# Fitting a minibinder to the strands and loops of a CheW-like domain

The surface covered by this binder was a patch of greasy side chains on a few β-strands, bordered by loops and some charged residues. It belonged to a CheW-like domain-containing protein from Ferroacidibacillus organovorans, and the binder was a helical miniprotein of 63 residues. All structures and binding effects described here were computed, and none has been checked by experiment.

Target sequence: MKCVTFRLGTEVYGLPVDAVRSIERLAKIRAVPCSPPHVLGIMNLRGVVTSVSDLHTVFSMEKCEQTEESRLLILADTAFLIDEALDVLDVNVEDIRAQEGQPEVISGVLQHSKDLIAILSPEQLVEQL

Starting binder: PSEEEREEEIRRFFLDLMEALRELGFDVDPDDEDEYYEAFREQPGDYGRRINVLINLFREKNQ

Backbone model:
């Protein structure tokens, strides 16, 4: 299967390519007061209203400053702020290993080259929003 | 928090979201706001899910 890979802090994550509609540059995000901590706000993405969530907060990581490398992963219902978009990888599902006690949002882990990639479940990720 | 306090928080969050849509340049039809509010208020769980339900409803009405 093909996975879109991306960086959050020093960690590498992946999502099935079928779940990612596009990768976009940052645009103006309008914060909504009283929103949950992981919700950065909403944005106008070329005429389409889109909510934006910060995956650092979802994974209880320290927030990182936005940079020129920051991107938005656009899914069907929402977008996620990521620190850097990486390669699209063609991976063998057999190489993805589930681990005991892993969070539901993580489908498994894959070793690819020097990176240990946490593969995310799009369905479980959306449920945590 | 009391049920009254929860309802006030929900209403404030909804109103903030409507203002945010308008500030971003979206035309929020006042005749639709009651429908948006009811869909928003009826969602169980946290406000993240409520945002997505409302945004999807808004997209559907403005296609």

In the starting model, the binder's first helix laid F13, L17, A20, L21 and L24 along a surface that included the target's V32, I42 and V49. Binder F26 followed in a loop, and I55, F58 and R59 of the third helix gathered around target V49. Each mutant was made from the working design, the best sequence up to that point, and compared with it.

## 1. D46E

D46E ranked about level with the starting design. This binder loop position made no lasting contact with the target as either aspartate or glutamate, so lengthening the side chain brought its charge no new partner. D46 stayed.

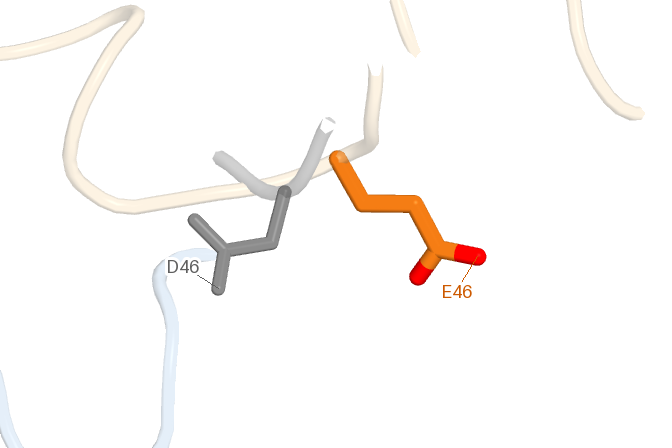
D46E, with the old binder laid onto the new pose and no target residue near enough to draw; close-ups show the old side chain in gray, the new in orange and target residues in blue. In every panel, a dashed line is a polar contact in that particular model; some don't hold up in repeat predictions, and the text doesn't count them.

## 2. E19Y

E19Y left predicted binding essentially unchanged. On the first helix, glutamate only grazed the target's R30, and tyrosine did the same. An aromatic ring can stack against arginine, but this one seemed too peripheral to benefit, and it was not kept.

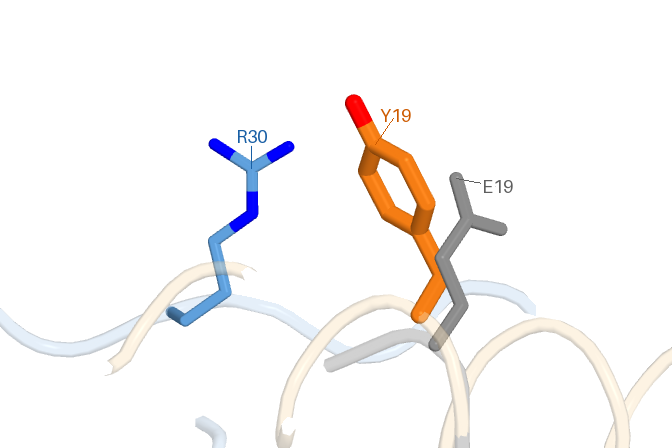
E19Y beside target R30.

## 3. D46L

D46L scored about the same as the working design. Leucine reached the target's L129, giving this loop position a hydrophobic contact that aspartate had lacked. A touch at the very end of the target chain was apparently worth little, and D46 remained.

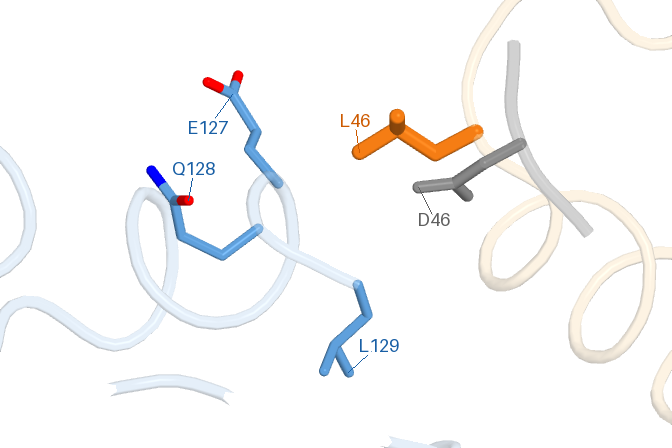
D46L with target E127, Q128 and L129.

## 4. D46K/R59F

D46K/R59F was predicted to bind more weakly, and the mutant could not be placed reliably on the target. Binder R59 had rested against target V49 and hydrogen-bonded to its backbone, a bond phenylalanine's side chain cannot make. Since position 46 had tolerated two other residues, R59F was the likelier cause, although lysine was never tested alone. Both changes were dropped.

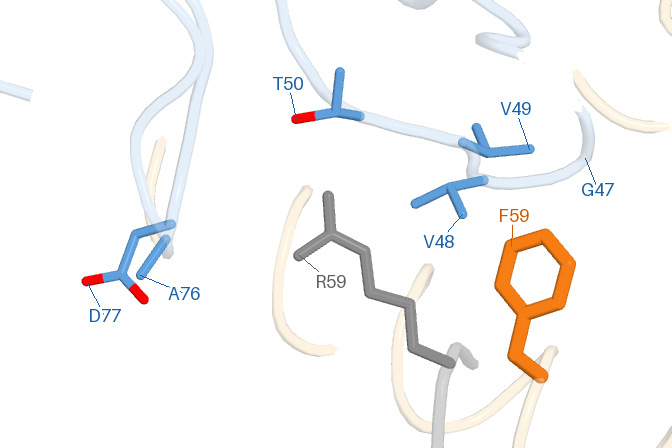
R59F near target V48, V49, T50 and D77.

## 5. N56Q

With N56Q, the ranking hardly moved. Asparagine on the third helix had no consistent partner, and the longer glutamine just brushed the target's D77. That extra reach did not seem to amount to a useful interaction, so N56 stayed.

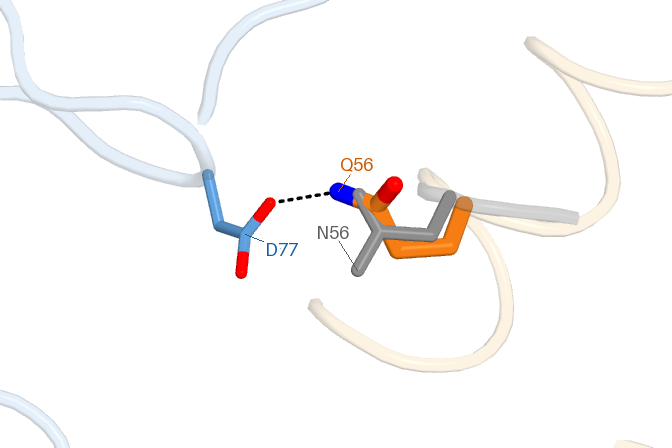
N56Q and target D77.

## 6. F13M/A20F

F13M/A20F ranked far lower, with no dependable model of the complex. Binder F13 had covered the target's V32, C34 and S35, while A20 sat against R30 and I42. Methionine gave up a flat aromatic face, and phenylalanine added bulk where only a methyl group had been. Either could have spoiled the fit, and neither was kept.

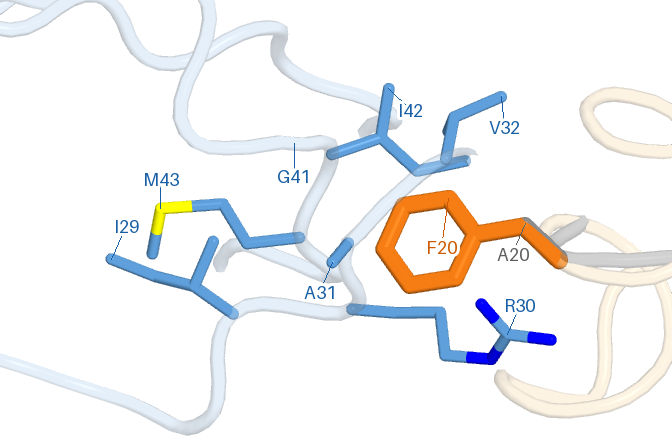
A20F, with the mutant laid onto the earlier design's pose, among target residues including R30, V32 and I42.

## 7. A20E/R49E

A20E/R49E was expected to hurt binding, and its docking was uncertain. Binder R49, on the third helix, had made no regular contact with the target. At position 20, glutamate might have paired with target R30, but it also put a larger, charged group where alanine had met the hydrophobic I42. The pair was discarded.

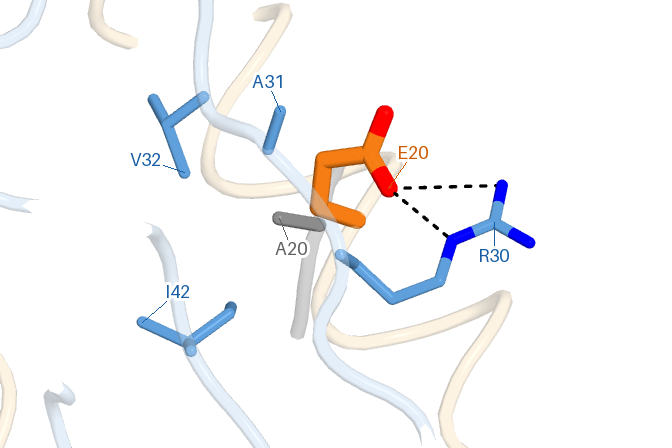
A20E with target R30, A31, V32 and I42.

## 8. N56E

N56E came out roughly even with the working design. Where asparagine had no settled contact, glutamate brought a negative charge near the target's D77. Any repulsion appeared minor, perhaps because the side chain could turn toward water. The change was not adopted.

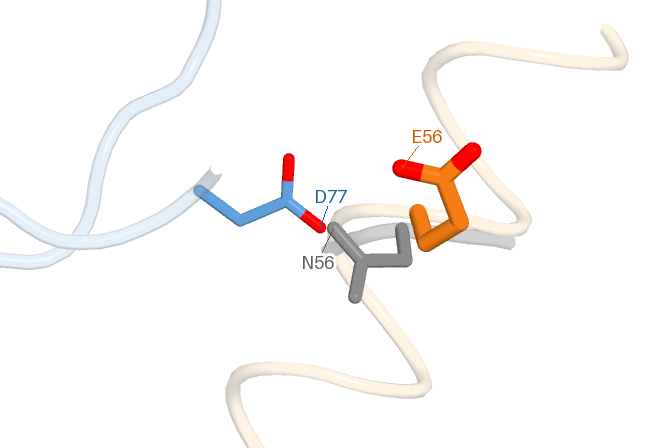
N56E and target D77.

## 9. F26N

F26N scored below the working design, and its position on the target became uncertain. From the loop after the first helix, phenylalanine had lain across the target's N44, G47, V48 and V49. Small, polar asparagine could hardly cover the same surface, which suggested that the ring was an important anchor. F26 was retained.

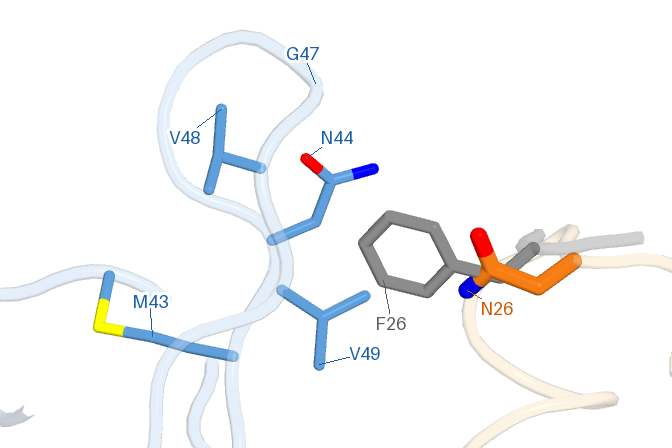
F26N with target M43, N44, G47, V48 and V49.

## 10. R49E

R49E on its own made no appreciable difference to the ranking. Arginine had stayed clear of the target, and glutamate only skimmed target L129. The change was not kept, but its neutrality pointed to A20E as the main problem in mutant 7.

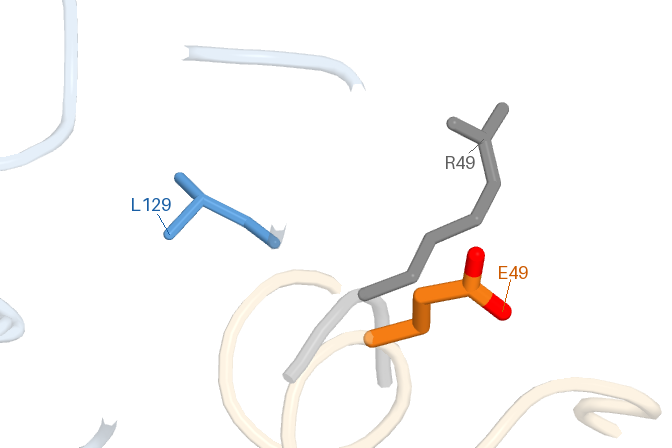
R49E near target L129.

## 11. D16V/A20W

D16V/A20W was predicted to bind much more weakly, and no trustworthy pose emerged. Binder D16 had leaned on the target's P33, and A20 on R30 and I42. Tryptophan plausibly crowded the helix off this surface, while valine, a poorer helix former than alanine or leucine, may have contributed. The two effects could not be separated, and both changes were dropped.

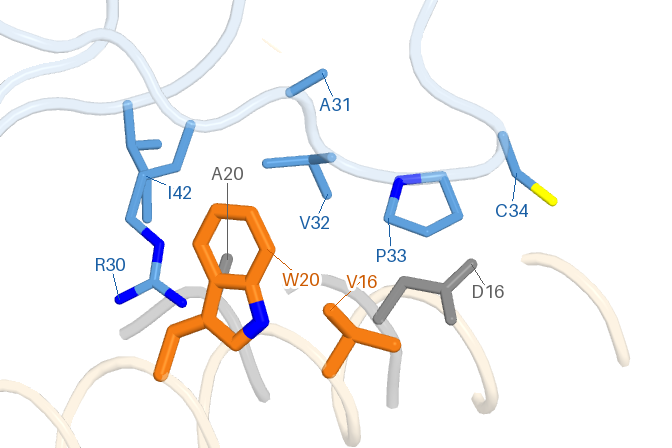
A20W and D16V with target residues including R30, P33 and I42.

## 12. E23R

E23R ranked higher. Glutamate on the first helix had formed a salt bridge with the target's R30, and arginine instead lay against R30, putting two positive charges close together. Elsewhere, binder L24 gained side-chain contact with target N44, and binder R59 with target D77.

Charge alone would have suggested the opposite result. Arginines can stack their flat ends, however, and that or the closer fit elsewhere may have outweighed the lost salt bridge. E23R entered the working design.

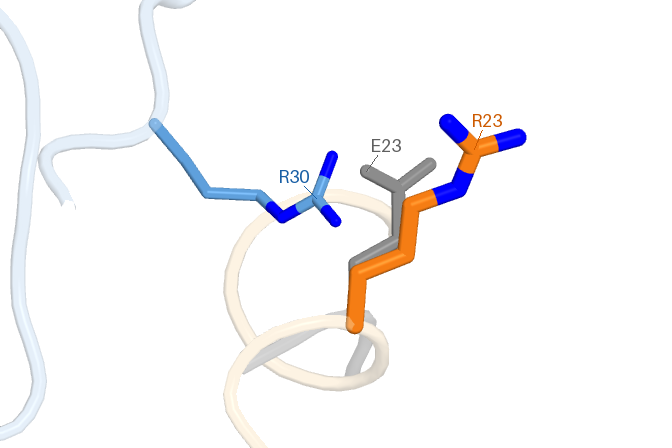
E23R beside target R30.

## 13. A20M/R59V

A20M/R59V scored below the new working design and docked in a different pose. Binder A20 had touched target I42, whereas methionine also met V49, S51 and D77. Binder R59 had contacted V48 and V49, hydrogen-bonded to the backbone of V49 and D77, and formed a salt bridge with D77. Valine lost all of this and ended up by P33.

Methionine's extra contacts therefore reflected a relocated binder more than a better fit. Added bulk at 20 or lost bonds at 59 could have driven the move, and neither change was kept.

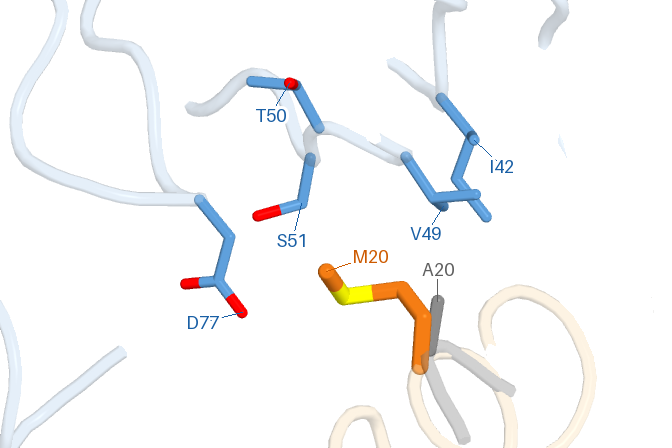
A20M, with the old binder laid onto the new pose, near target I42, V49, T50, S51 and D77.

## 14. N52K/I55L

N52K/I55L was predicted to bind much more tightly. On the third helix, N52 had hydrogen-bonded to the target's S51. Lysine reached farther, lying against T78 and hydrogen-bonding both to it and to the backbone of V126 and L129. Leucine at 55 kept isoleucine's contacts with target V49 and S51. Meanwhile, binder R59 lost its contact with V48, along with its packing and salt bridge at D77.

Lysine's amino group suits the exposed backbone carbonyls at the end of a helix, which offered an explanation for the gain. Leucine might also have fitted better, and neither change was tested alone. Both were carried forward.

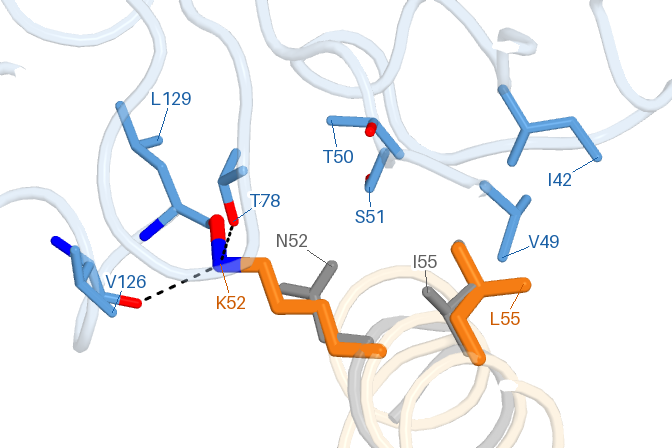
I55L and N52K with target residues including V49, S51, T78, V126 and L129.

## 15. R23Y/L55K

R23Y/L55K ranked lower, and the binder shifted on the target. Tyrosine kept arginine's contact with target R30 and added K28, while lysine at 55 left V49 and S51 for V48. Binder A20, L24 and Y47 gained contacts with target R30, K28 and V39, respectively. However, F13 slipped off target P33, and K52 lost its packing against T78 and its bond to V126.

Placing a charge on the hydrophobic patch was a plausible cause, though tyrosine's part remained unknown. R23 and L55 stayed.

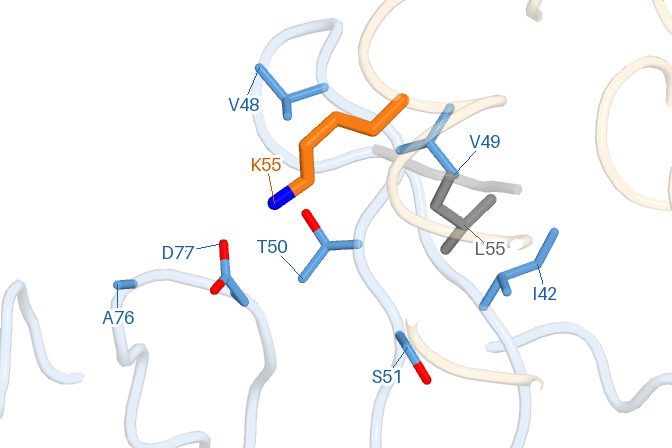
L55K with target residues including V48, V49 and S51.

## 16. D16H

D16H was expected to weaken binding. Histidine rested on the target's P33 just as aspartate had, so the contacts did not explain the decline. The working design kept D16.

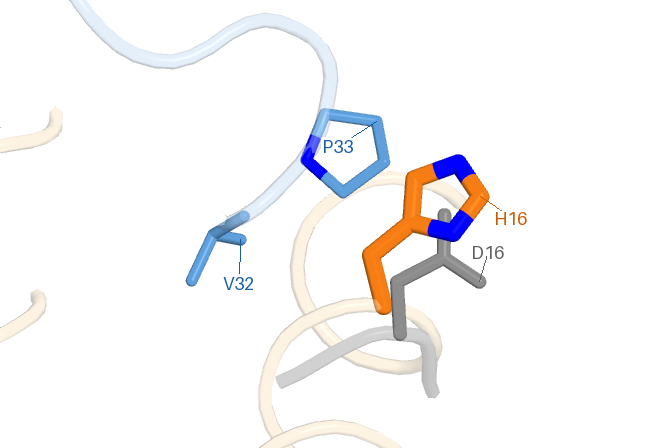
D16H with target V32 and P33.

## 17. F13Y

F13Y scored above the working design. Tyrosine preserved the ring's contacts with the target's V32, P33, C34 and S35, and added a hydrogen bond to S35. Binder D46 also gained a hydrogen bond to target H38. The hydroxyl seemed well suited to this partly polar loop, supplying a bond without sacrificing aromatic coverage. F13Y was carried forward.

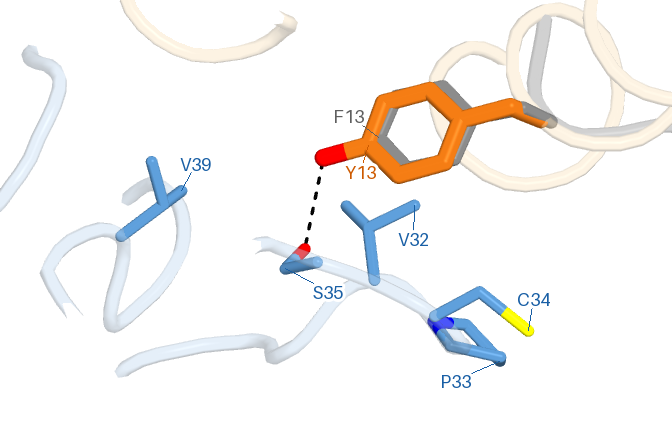
F13Y with target V32, P33, C34, S35 and V39.

## 18. E8R

E8R ranked far lower. Neither residue at this first-helix position made sustained contact with the target, and the only interface loss was the bond from binder D46 to target H38. That hardly accounted for so large a drop. Reversing the charge might have disturbed the binder itself, but the cause remained unclear. E8 stayed.

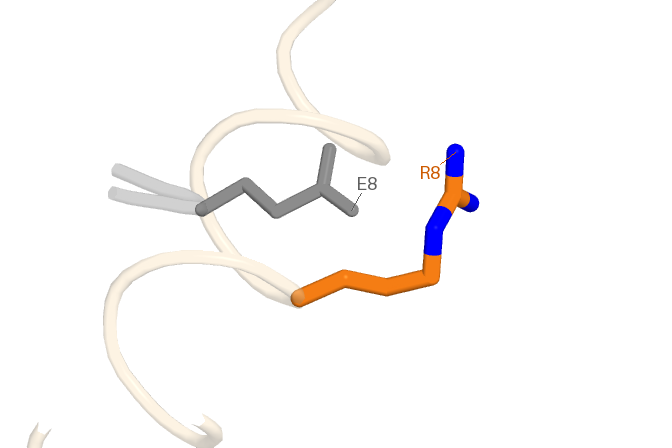
E8R, with no target residue close enough to draw.

## 19. I51N/F58I

I51N/F58I was predicted to bind far more weakly. Binder I51 had lightly touched the target's V39, I42 and S51, while asparagine brushed only V39. F58 had pressed against target V49, which isoleucine no longer reached, and the D46 bond to H38 disappeared. Together the changes thinned the third helix's hydrophobic face and may have loosened the binder's core. Their shares of the loss were unknown, and both were dropped.

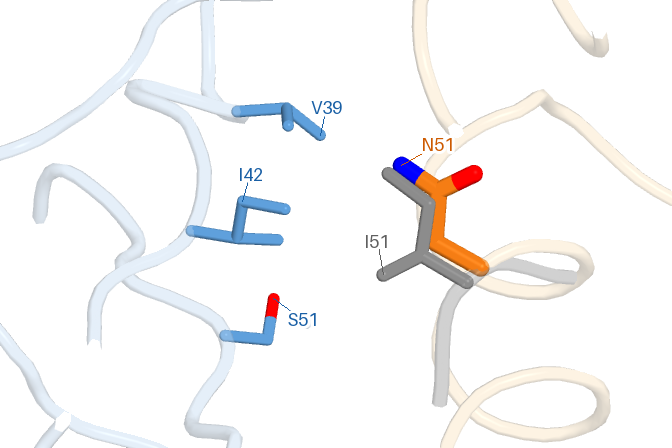
I51N with target V39, I42 and S51.

## What this target wants from a binder

The best design was mutant 17, which carried F13Y/E23R/N52K/I55L and ranked far above the start, with a confidently modelled interface.

Final binder: PSEEEREEEIRRYFLDLMEALRRLGFDVDPDDEDEYYEAFREQPGDYGRRIKVLLNLFREKNQ

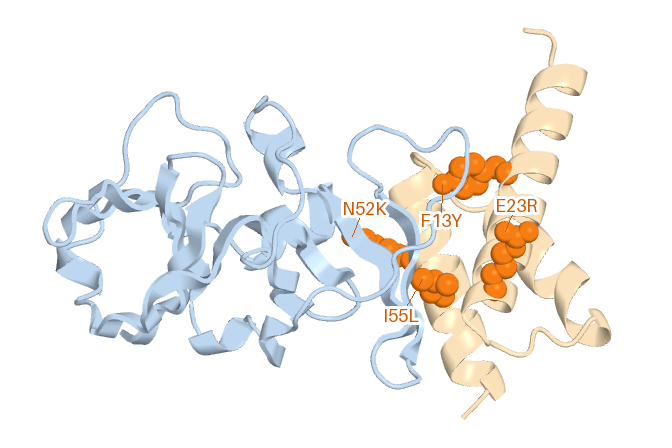
The final complex, with the target in pale blue, the binder in pale orange and side chains that differ from the start as orange spheres.

The predictions favored a hydrophobic center over the target's I42 and V49, supplied by binder L17, L21, L24, L55 and F58, with the ring of F26 alongside. Among these, F26 had the most direct support, while L17, L21 and L24 were never varied. Alanine looked best at position 20, since every larger replacement ranked lower, though always in company with another change.

Around that center, the models favored side chains that combined packing with hydrogen bonds: tyrosine at 13 for the target's V32–S35 loop, lysine at 52 for T78 and the backbone of V126 and L129, and arginine at 59 for the backbone of V49. Arginine also outranked glutamate at 23, despite the nearby target R30. The single changes tried at binder positions 19, 46, 49 and 56 made little difference.

The predictions argued against bulk at 20, charge at 55, and smaller or more polar residues at 26, 51 and 58, with the caveat that most of this evidence came from paired changes. They also favored keeping D16 and E8, for reasons the contacts did not reveal.